User: The target is a BLUF domain-containing protein from Sphingomonadales: MHRIIYISTAADGLTDAGVADIVATAERDNPANQLTGFLLYNQRNFLQMLEGPRDRIGSLMRRIISDERHHGIVMMVDEEIAARSCADWQMRWIRLSLDMGRRSEELQTSLPVLSPGATQIVRNFALLS

The starting design is an 85-residue minibinder: SAEEIIEAFYKELEPYLNALREESKYSPKEFDKALEAFHKIFRKAIREAKKKGFSDKDIKKIKKAFESTRLALLIYGGPFEEENQ

Backbone model:
């Protein structure tokens, strides 16, 4: 069982409807690939966490890298895990508050339990927006 | 091409990002090295694109591709005071 977290930059002109479409596609396709995870979007950058079999993650990442709706992918976390942190989430869009002061508290209640390093990376992403 | 410049940029930066990724906690020295390298390589990439006559659209594409890497470095830098305060 494997977990990755990457960040990327959204393409110019991507709308909230476009992001919702990305999430809907992942929700539909992830179960057949034994993938679960979540997505954050701060109006400029994406952060996505994926959990599942390493080969399935690798295949999906090749498609994600060529997706024109974003660019500049940077792998932040790449770790082997004993169990999924969000097994019921085919792909969950965790909404980020526009109020930066509330993001830390809201994220603490919204995130699944990750490794301390992975948690810190997700928190730092949300706070740097 | 802009894509070739972007790929070369990521390849030059990968060792610095790997060093930060392998740290389980904040490392000021590794962060400073990575940030200095990023700025140097970024400026070199923009100068090369301008010398080769790349369009403003292509230069913007290069700049946007680097945005994620700059953000990654800031994320690895550990706890921050807010940038806007």
């Amino acid at each position: 069982m494997h977990r990755i977290i990457y960040i990327s930059t959204a393409a110019d002109g991507l709308t909230d409807a476009g992001v919702a479409d990305i999430v809907a596609t992942a929700e539909r396709d992830n179960p057949a690939n034994q993938l679960t995870g979540f997505l954050l979007y701060n109006q400029r950058n994406f952060l996505q966490m994926l959990e599942g079999p390493r080969d399935r993650i690798g295949s999906l990442m090749r498609r994600i890298i060529s997706d024109e709706r974003h660019h500049g992918i940077v792998m932040m976390v790449d770790e082997e895990i004993a169990a999924r942190s969000c097994a019921d989430w085919q792909m969950r869009w965790i909404r980020l508050s526009l109020d930066m002061g509330r993001r830390s508290e809201e994220l603490q209640t919204s995130l699944p339990v990750l490794s301390p390093g992975a948690t810190q990376i997700v928190r730092n992403f949300a706070l740097l927006s | 091409s802009a894509e070739e410049i972007i790929e070369a940029f990521y390849k030059e930066l990968e060792p610095y990002l790997n060093a930060l990724r392998e740290e389980s906690k904040y490392s000021p020295k590794e962060f400073d090295k990575a940030l200095e390298a990023f700025h140097k390589i970024f400026r070199k990439a923009i100068r090369e694109a301008k010398k080769k006559g790349f369009s403003d659209k292509d230069i913007k594409k290069i700049k946007k591709a680097f945005e994620s890497t700059r953000l990654a470095l800031l994320i690895y830098g550990g706890p921050f005071e807010e940038e806007n305060q």

Where do they meet?

Reply: The binder's third helix lies across the target's strands and an adjacent helix. Binder Leu71, Ala72 and Ile75 cover a hydrophobic patch that includes target Ile7, Met76 and Phe125. Binder Ser68, Tyr76 and, from the first helix, Arg21 hydrogen-bond to the target's backbone, while salt bridges reach target Asp12 and Arg44. All structures and binding effects here are a prediction model's presumably reasonable guesses, not measurements.

User: What happens with binder serine 68 to threonine and isoleucine 75 to tyrosine?

Reply: The pair is expected to hurt. Ser68 normally hydrogen-bonds to target Thr9 and Gly72, and Ile75 sits against target Met76, Ile121 and Phe125, but this design has no reliable placement. Either larger side chain might crowd the interface.

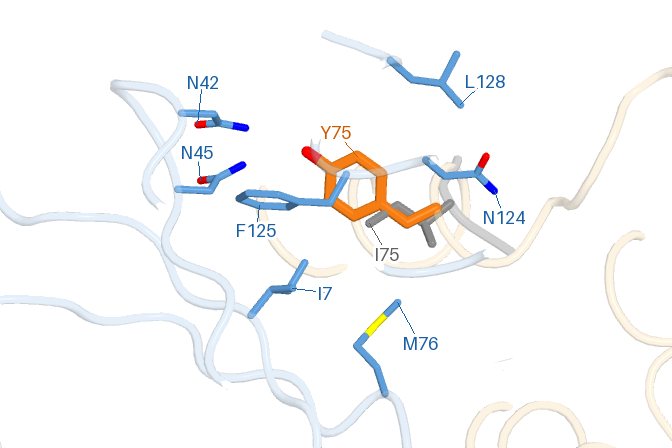
Isoleucine 75 to tyrosine near target Met76 and Phe125, with the old side chain gray, the new orange and target residues blue. Here and below, any dashes link polar atoms that lie close in one sampled model; only those that persist from model to model count as bonds in the text.

User: And alanine 65 to threonine?

Reply: Computed binding goes up. Alanine only grazes target His71 and Gly72, whereas threonine rests on Gly72, and binder Lys64 gains a backbone hydrogen bond to target Thr9. A little more bulk seems to suit this loop. This design becomes the parent sequence, on which substitutions are made until another improves on it.

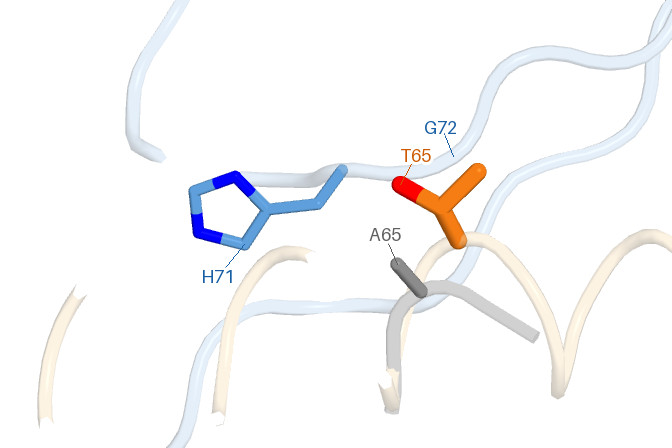
Alanine 65 to threonine beside target His71 and Gly72.

User: What about glutamate 67 to aspartate, leucine 74 to isoleucine, isoleucine 75 to valine and phenylalanine 80 to leucine?

Reply: This is a poorer predicted binder. The first three keep their main partners, but position 80 lets go of target Asn124 and Leu128, and binder Leu71 loses target Ile7 and Leu128. Several conservative substitutions together may loosen the fit.

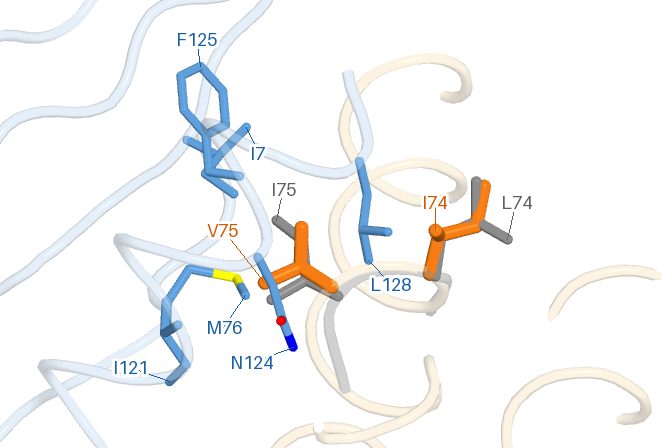
Isoleucine 75 to valine and leucine 74 to isoleucine, with target Met76, Phe125 and Leu128.

User: Glycine 78 to lysine?

Reply: Predicted binding is about the same, so the parent sequence stays. Lysine reaches target Asn124 and Leu128, which glycine does not, but binder Phe80 trades Leu128 for target Gln120, perhaps offsetting the gain.

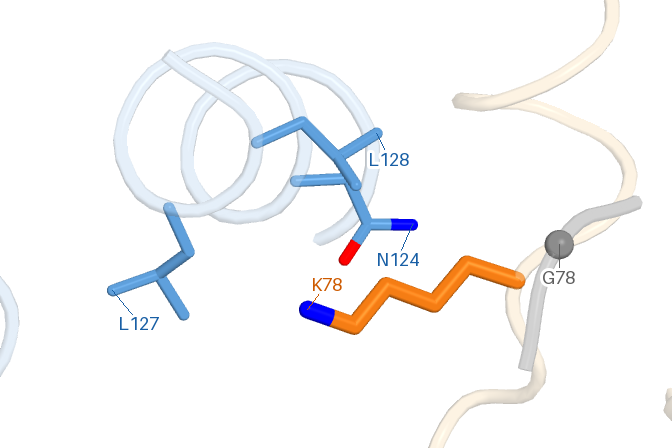
Glycine 78 to lysine near target Asn124 and Leu128.

User: How does isoleucine 75 to phenylalanine fare?

Reply: Computed binding goes down sharply. Isoleucine fits among target Ile7, Met76, Ile121 and Phe125, while the phenylalanine design cannot be placed with confidence. As the earlier tyrosine also suggests, this hydrophobic site probably lacks room for a ring.

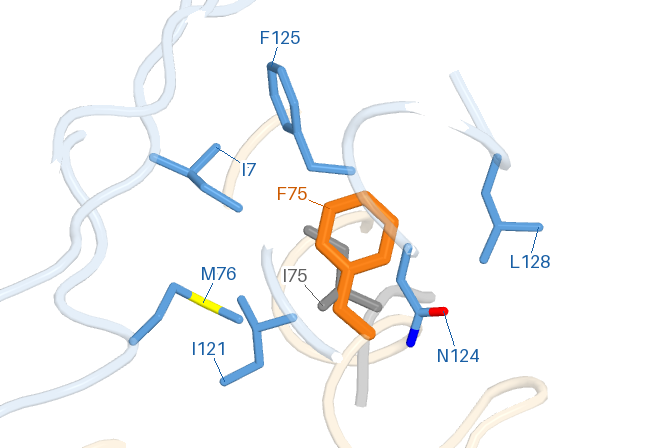
Isoleucine 75 to phenylalanine among target Ile7, Met76, Ile121 and Phe125.

User: Proline 79 to leucine?

Reply: The predicted effect is neutral, and the substitution is not kept. Unlike proline, leucine brushes target Asn124, but binder Phe80 loses its hold on target Asn124 and Leu128.

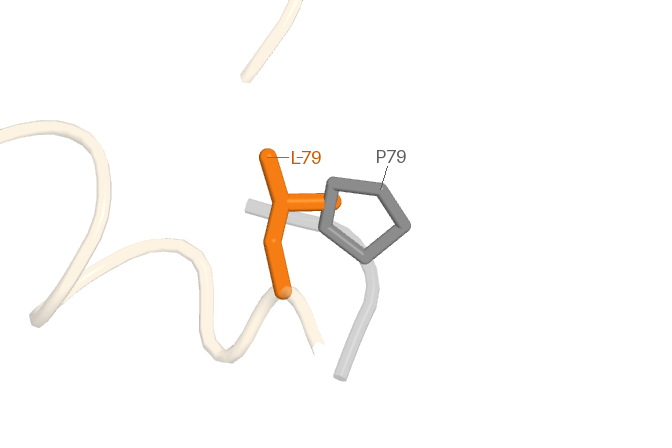
Proline 79 to leucine, with no target residue close enough to draw.

User: Serine 68 to glutamine, threonine 69 to isoleucine, leucine 71 to phenylalanine and phenylalanine 80 to serine?

Reply: Together they are expected to hurt. Binder Ile69 gains packing on target Val74, but Gln68, though still bonded to target Thr9, loses serine's hydrogen bonds to the target backbone. Binder Phe71 misses target Ile7, and Ser80 leaves the target helix. Any of these losses could contribute.

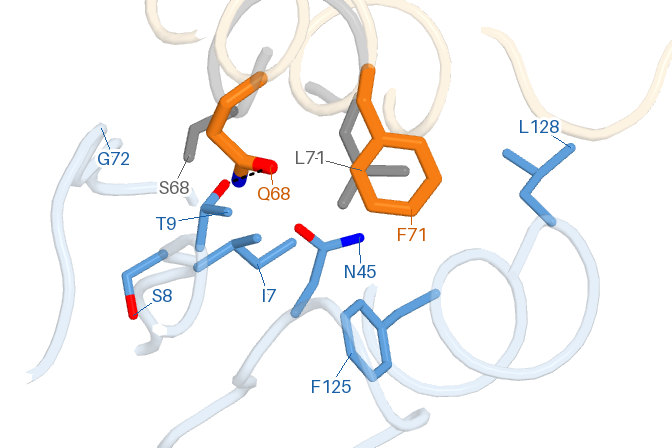
Serine 68 to glutamine and leucine 71 to phenylalanine, with target Ile7, Thr9 and Phe125.

User: Leucine 74 to glutamine, tyrosine 76 to tryptophan, glycine 78 to lysine and proline 79 to leucine?

Reply: This is a better predicted binder and the new parent sequence. Binder Lys78 now lies against target Asn124 and Leu128, while Leu79 and Glu82 engage target Gln120. Trp76 stays on target Met76 without tyrosine's hydrogen bond, and Gln74 largely withdraws from target Leu128. Wider coverage of the target helix may explain the gain. Since Lys78 and Leu79 are each neutral alone, it apparently depends on the combination or the other substitutions.

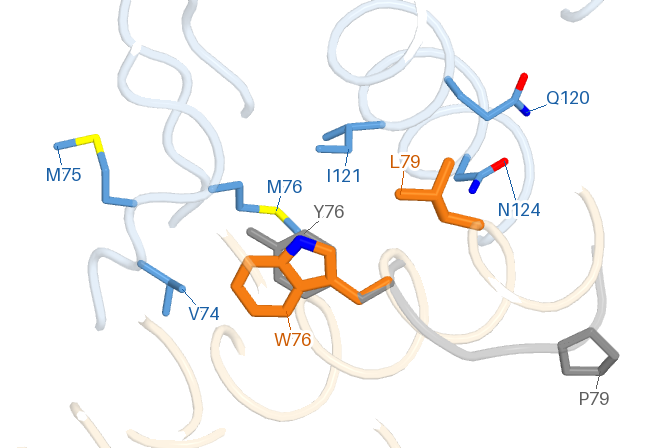
Tyrosine 76 to tryptophan and proline 79 to leucine, with target Met76 and Gln120.

User: What does serine 68 to arginine do?

Reply: The predicted effect is strongly negative. Arginine touches more of the target, adding Ile73 and Val74, although binder Glu67 stops packing against target Arg44. The contacts alone don't explain so large a drop; a long, charged side chain may be costly in a space that suits serine.

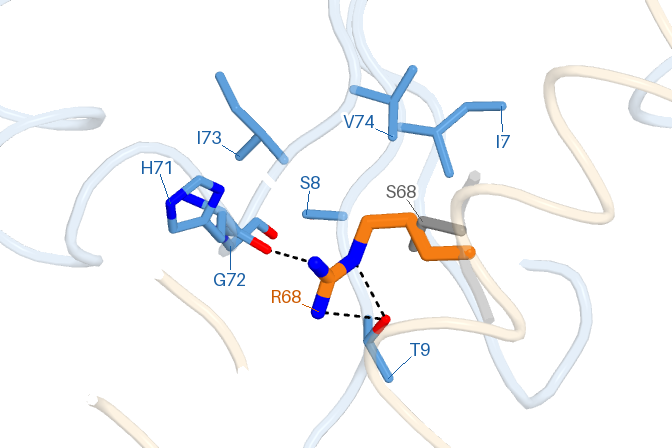
Serine 68 to arginine near target Thr9, Gly72 and Val74.

User: Threonine 65 to isoleucine with glutamate 82 to glutamine?

Reply: Computed binding goes up, and both enter the parent sequence. Where threonine now only skims target Gly72, isoleucine leans on target His71 and bonds through its backbone to target Thr9. Binder Gln82 keeps the hydrogen bond to target Gln120 and adds one to Asn124. Either substitution could be responsible.

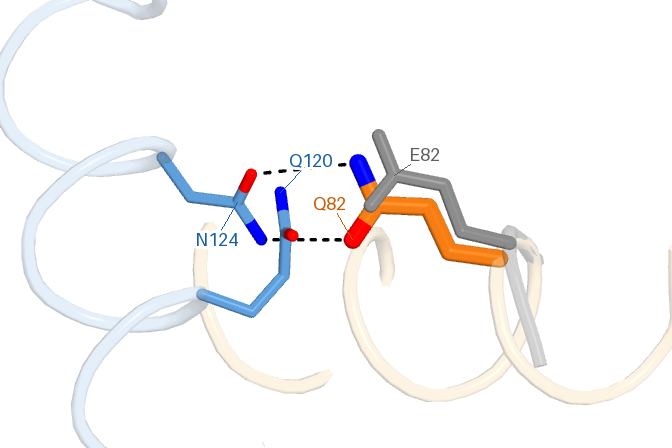
Glutamate 82 to glutamine beside target Gln120 and Asn124.

User: Lysine 61 to arginine, glutamate 67 to valine, threonine 69 to tyrosine and lysine 78 to phenylalanine?

Reply: That makes a poorer predicted binder. Valine cannot keep the salt bridge to target Arg44, Phe78 loses most of lysine's contact with the target helix, and binder Arg21 loses its bond to target Met75. These losses probably outweigh Tyr69 settling on target Val74. Position 61 remains peripheral.

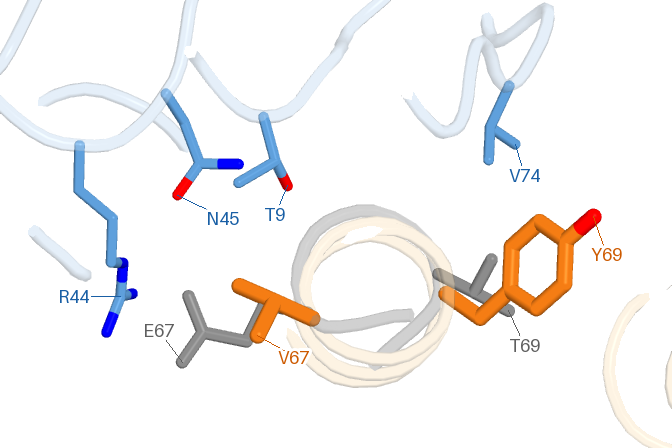
Glutamate 67 to valine and threonine 69 to tyrosine, with target Arg44 and Val74.

User: Leucine 17 to phenylalanine, threonine 69 to glutamate, lysine 78 to arginine and leucine 79 to proline?

Reply: The predicted effect is negative. Binder Phe17 and Arg78 keep their predecessors' partners, but proline gives up leucine's packing on target Gln120 and Ile121, and Glu69 brings a charge against hydrophobic target Val74. Both are plausible costs.

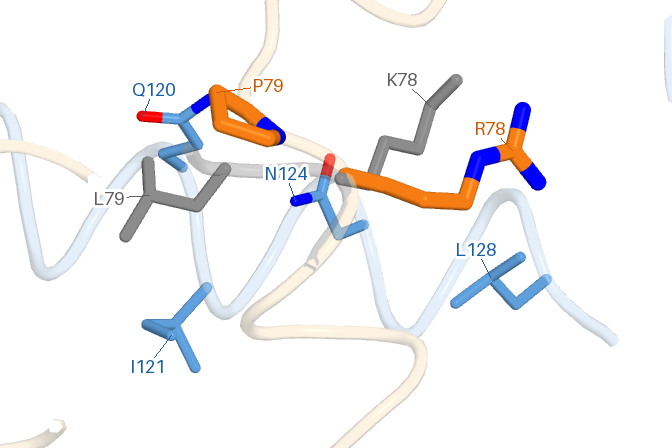
Lysine 78 to arginine and leucine 79 to proline, with target Gln120, Ile121 and Asn124.

User: Glutamine 82 to tyrosine?

Reply: Computed binding hardly moves, and glutamine stays. Tyrosine loses the hydrogen bonds to target Gln120 and Asn124, so these bonds from the binder's tail seem to add little. That hints that Ile65 matters more in the earlier pair.

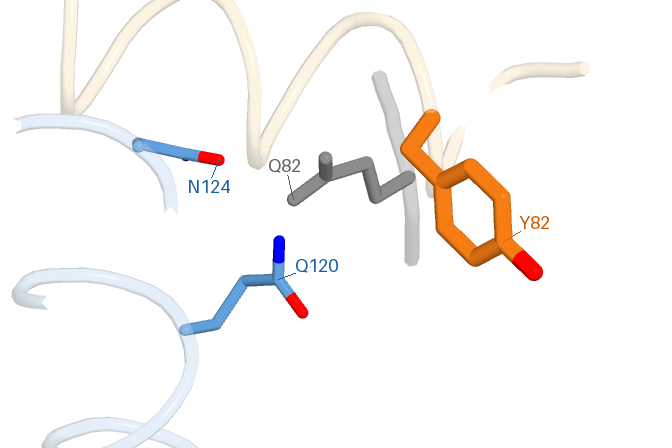
Glutamine 82 to tyrosine near target Gln120 and Asn124.

User: Arginine 21 to isoleucine plus serine 68 to leucine?

Reply: This is expected to hurt badly, and no dependable binding arrangement emerges. Both original side chains hydrogen-bond to the target backbone, arginine at Met75 and serine at Gly72. Hydrocarbon side chains cannot do that, though the two effects can't be separated here.

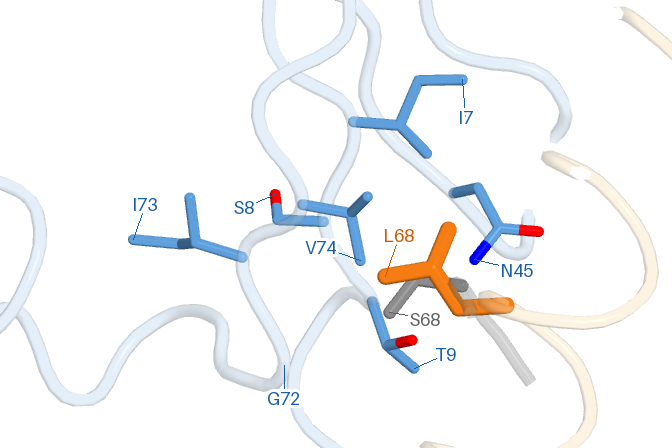
Serine 68 to leucine among target Ser8, Thr9 and Gly72.

User: And arginine 21 to tryptophan?

Reply: It is a far poorer predicted binder. Tryptophan still touches target Met76 and Val77 and reaches Asp78, but the bond to the target's Met75 backbone disappears. This strand edge appears to favor arginine's long, flexible hydrogen-bond donor over a bulky ring.

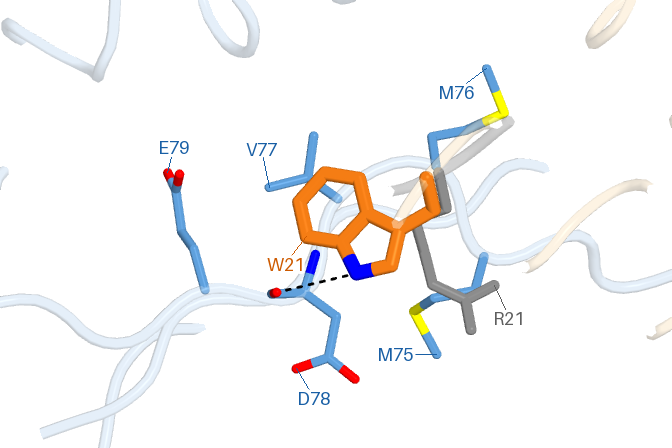
Arginine 21 to tryptophan along target Met75 through Glu79.

User: Serine 1 to glycine?

Reply: The predicted effect is positive, so glycine joins the parent sequence. Neither residue makes lasting contact with the target, and binder Glu67 loses packing on target Arg44 while keeping the salt bridge. The contacts don't explain the gain.

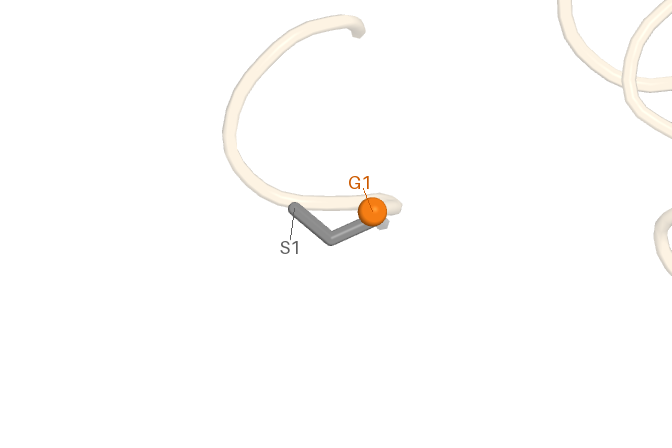
Serine 1 to glycine, with no target residue near enough to show.

User: Isoleucine 5 to leucine and phenylalanine 80 to alanine?

Reply: Computed binding goes down. Neither position steadily touches the target in the parent sequence or this design, yet binder Ala72 loses target Ile7. An indirect effect on the binder's shape is possible, but the cause is unclear.

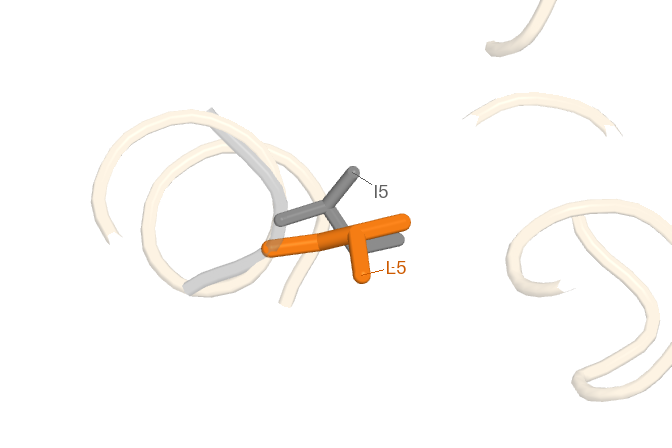
Isoleucine 5 to leucine, with no target residue within drawing range.

User: Glutamate 67 to lysine, leucine 71 to lysine, isoleucine 75 to threonine and leucine 79 to valine?

Reply: These are expected to hurt. The binder shifts, with Thr75 taking over Leu71's target partners and Val79 those of Ile75. The salt bridges to target Arg44 and Asp12 vanish. Lys67 probably repels that arginine, and charged Lys71 is ill suited to the hydrophobic patch it leaves.

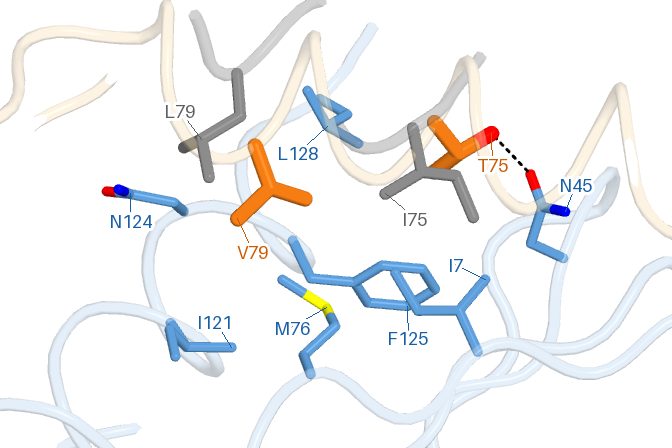
Isoleucine 75 to threonine and leucine 79 to valine near target Ile7, Met76 and Phe125, with the old binder laid onto the new pose.

User: Alanine 45 to leucine?

Reply: The predicted effect is negative. This position in the binder's second helix has no stable target contact either way. Binder Ser68 gains hydrogen bonds to target Thr9, but binder Tyr10, Arg21 and Ala72 each lose some packing. The added bulk may nudge the binder's helices out of position.

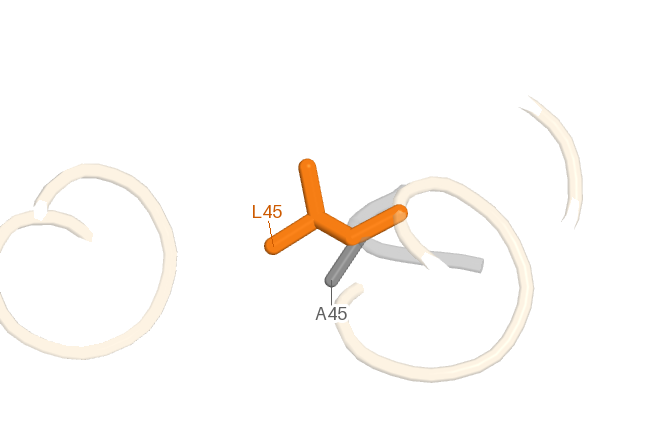
Alanine 45 to leucine, with no target residue close enough to appear.

User: Which design is best overall?

Reply: The one that adds glycine at position 1, a far better predicted binder than the start: GAEEIIEAFYKELEPYLNALREESKYSPKEFDKALEAFHKIFRKAIREAKKKGFSDKDIKKIKKIFESTRLALQIWGKLFEQENQ

It carries Gly1, Ile65, Gln74, Trp76, Lys78, Leu79 and Gln82.

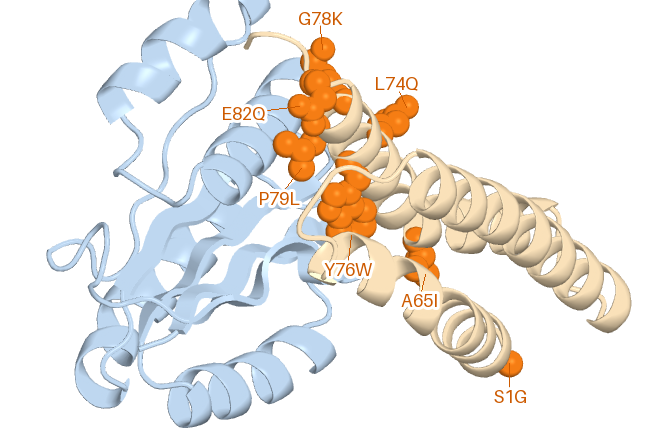
The final complex, with the target pale blue, the binder pale orange and side chains that differ from the start as orange spheres.

User: So what does this target want from a binder?

Reply: The predictions favor an aliphatic center, with binder Leu71, Ala72 and Ile75 over target Ile7, Met76 and Phe125. Around it they favor hydrogen bonds to the target backbone from a long Arg21 and a small Ser68, and complementary charges, with binder Lys64 facing target Asp12 and Glu67 facing target Arg44.

The room for predicted gains seems to lie at the rim: a branched side chain at binder position 65 against the target's His71 loop and, as part of a group, Trp76 on the target's strands with Lys78 and Leu79 along its helix. The predictions argue against a ring at binder position 75, bulk at 68, replacing Arg21 with a hydrophobic residue and, less certainly, positive charge at 67 or 71. Extra contacts alone do not ensure better computed binding.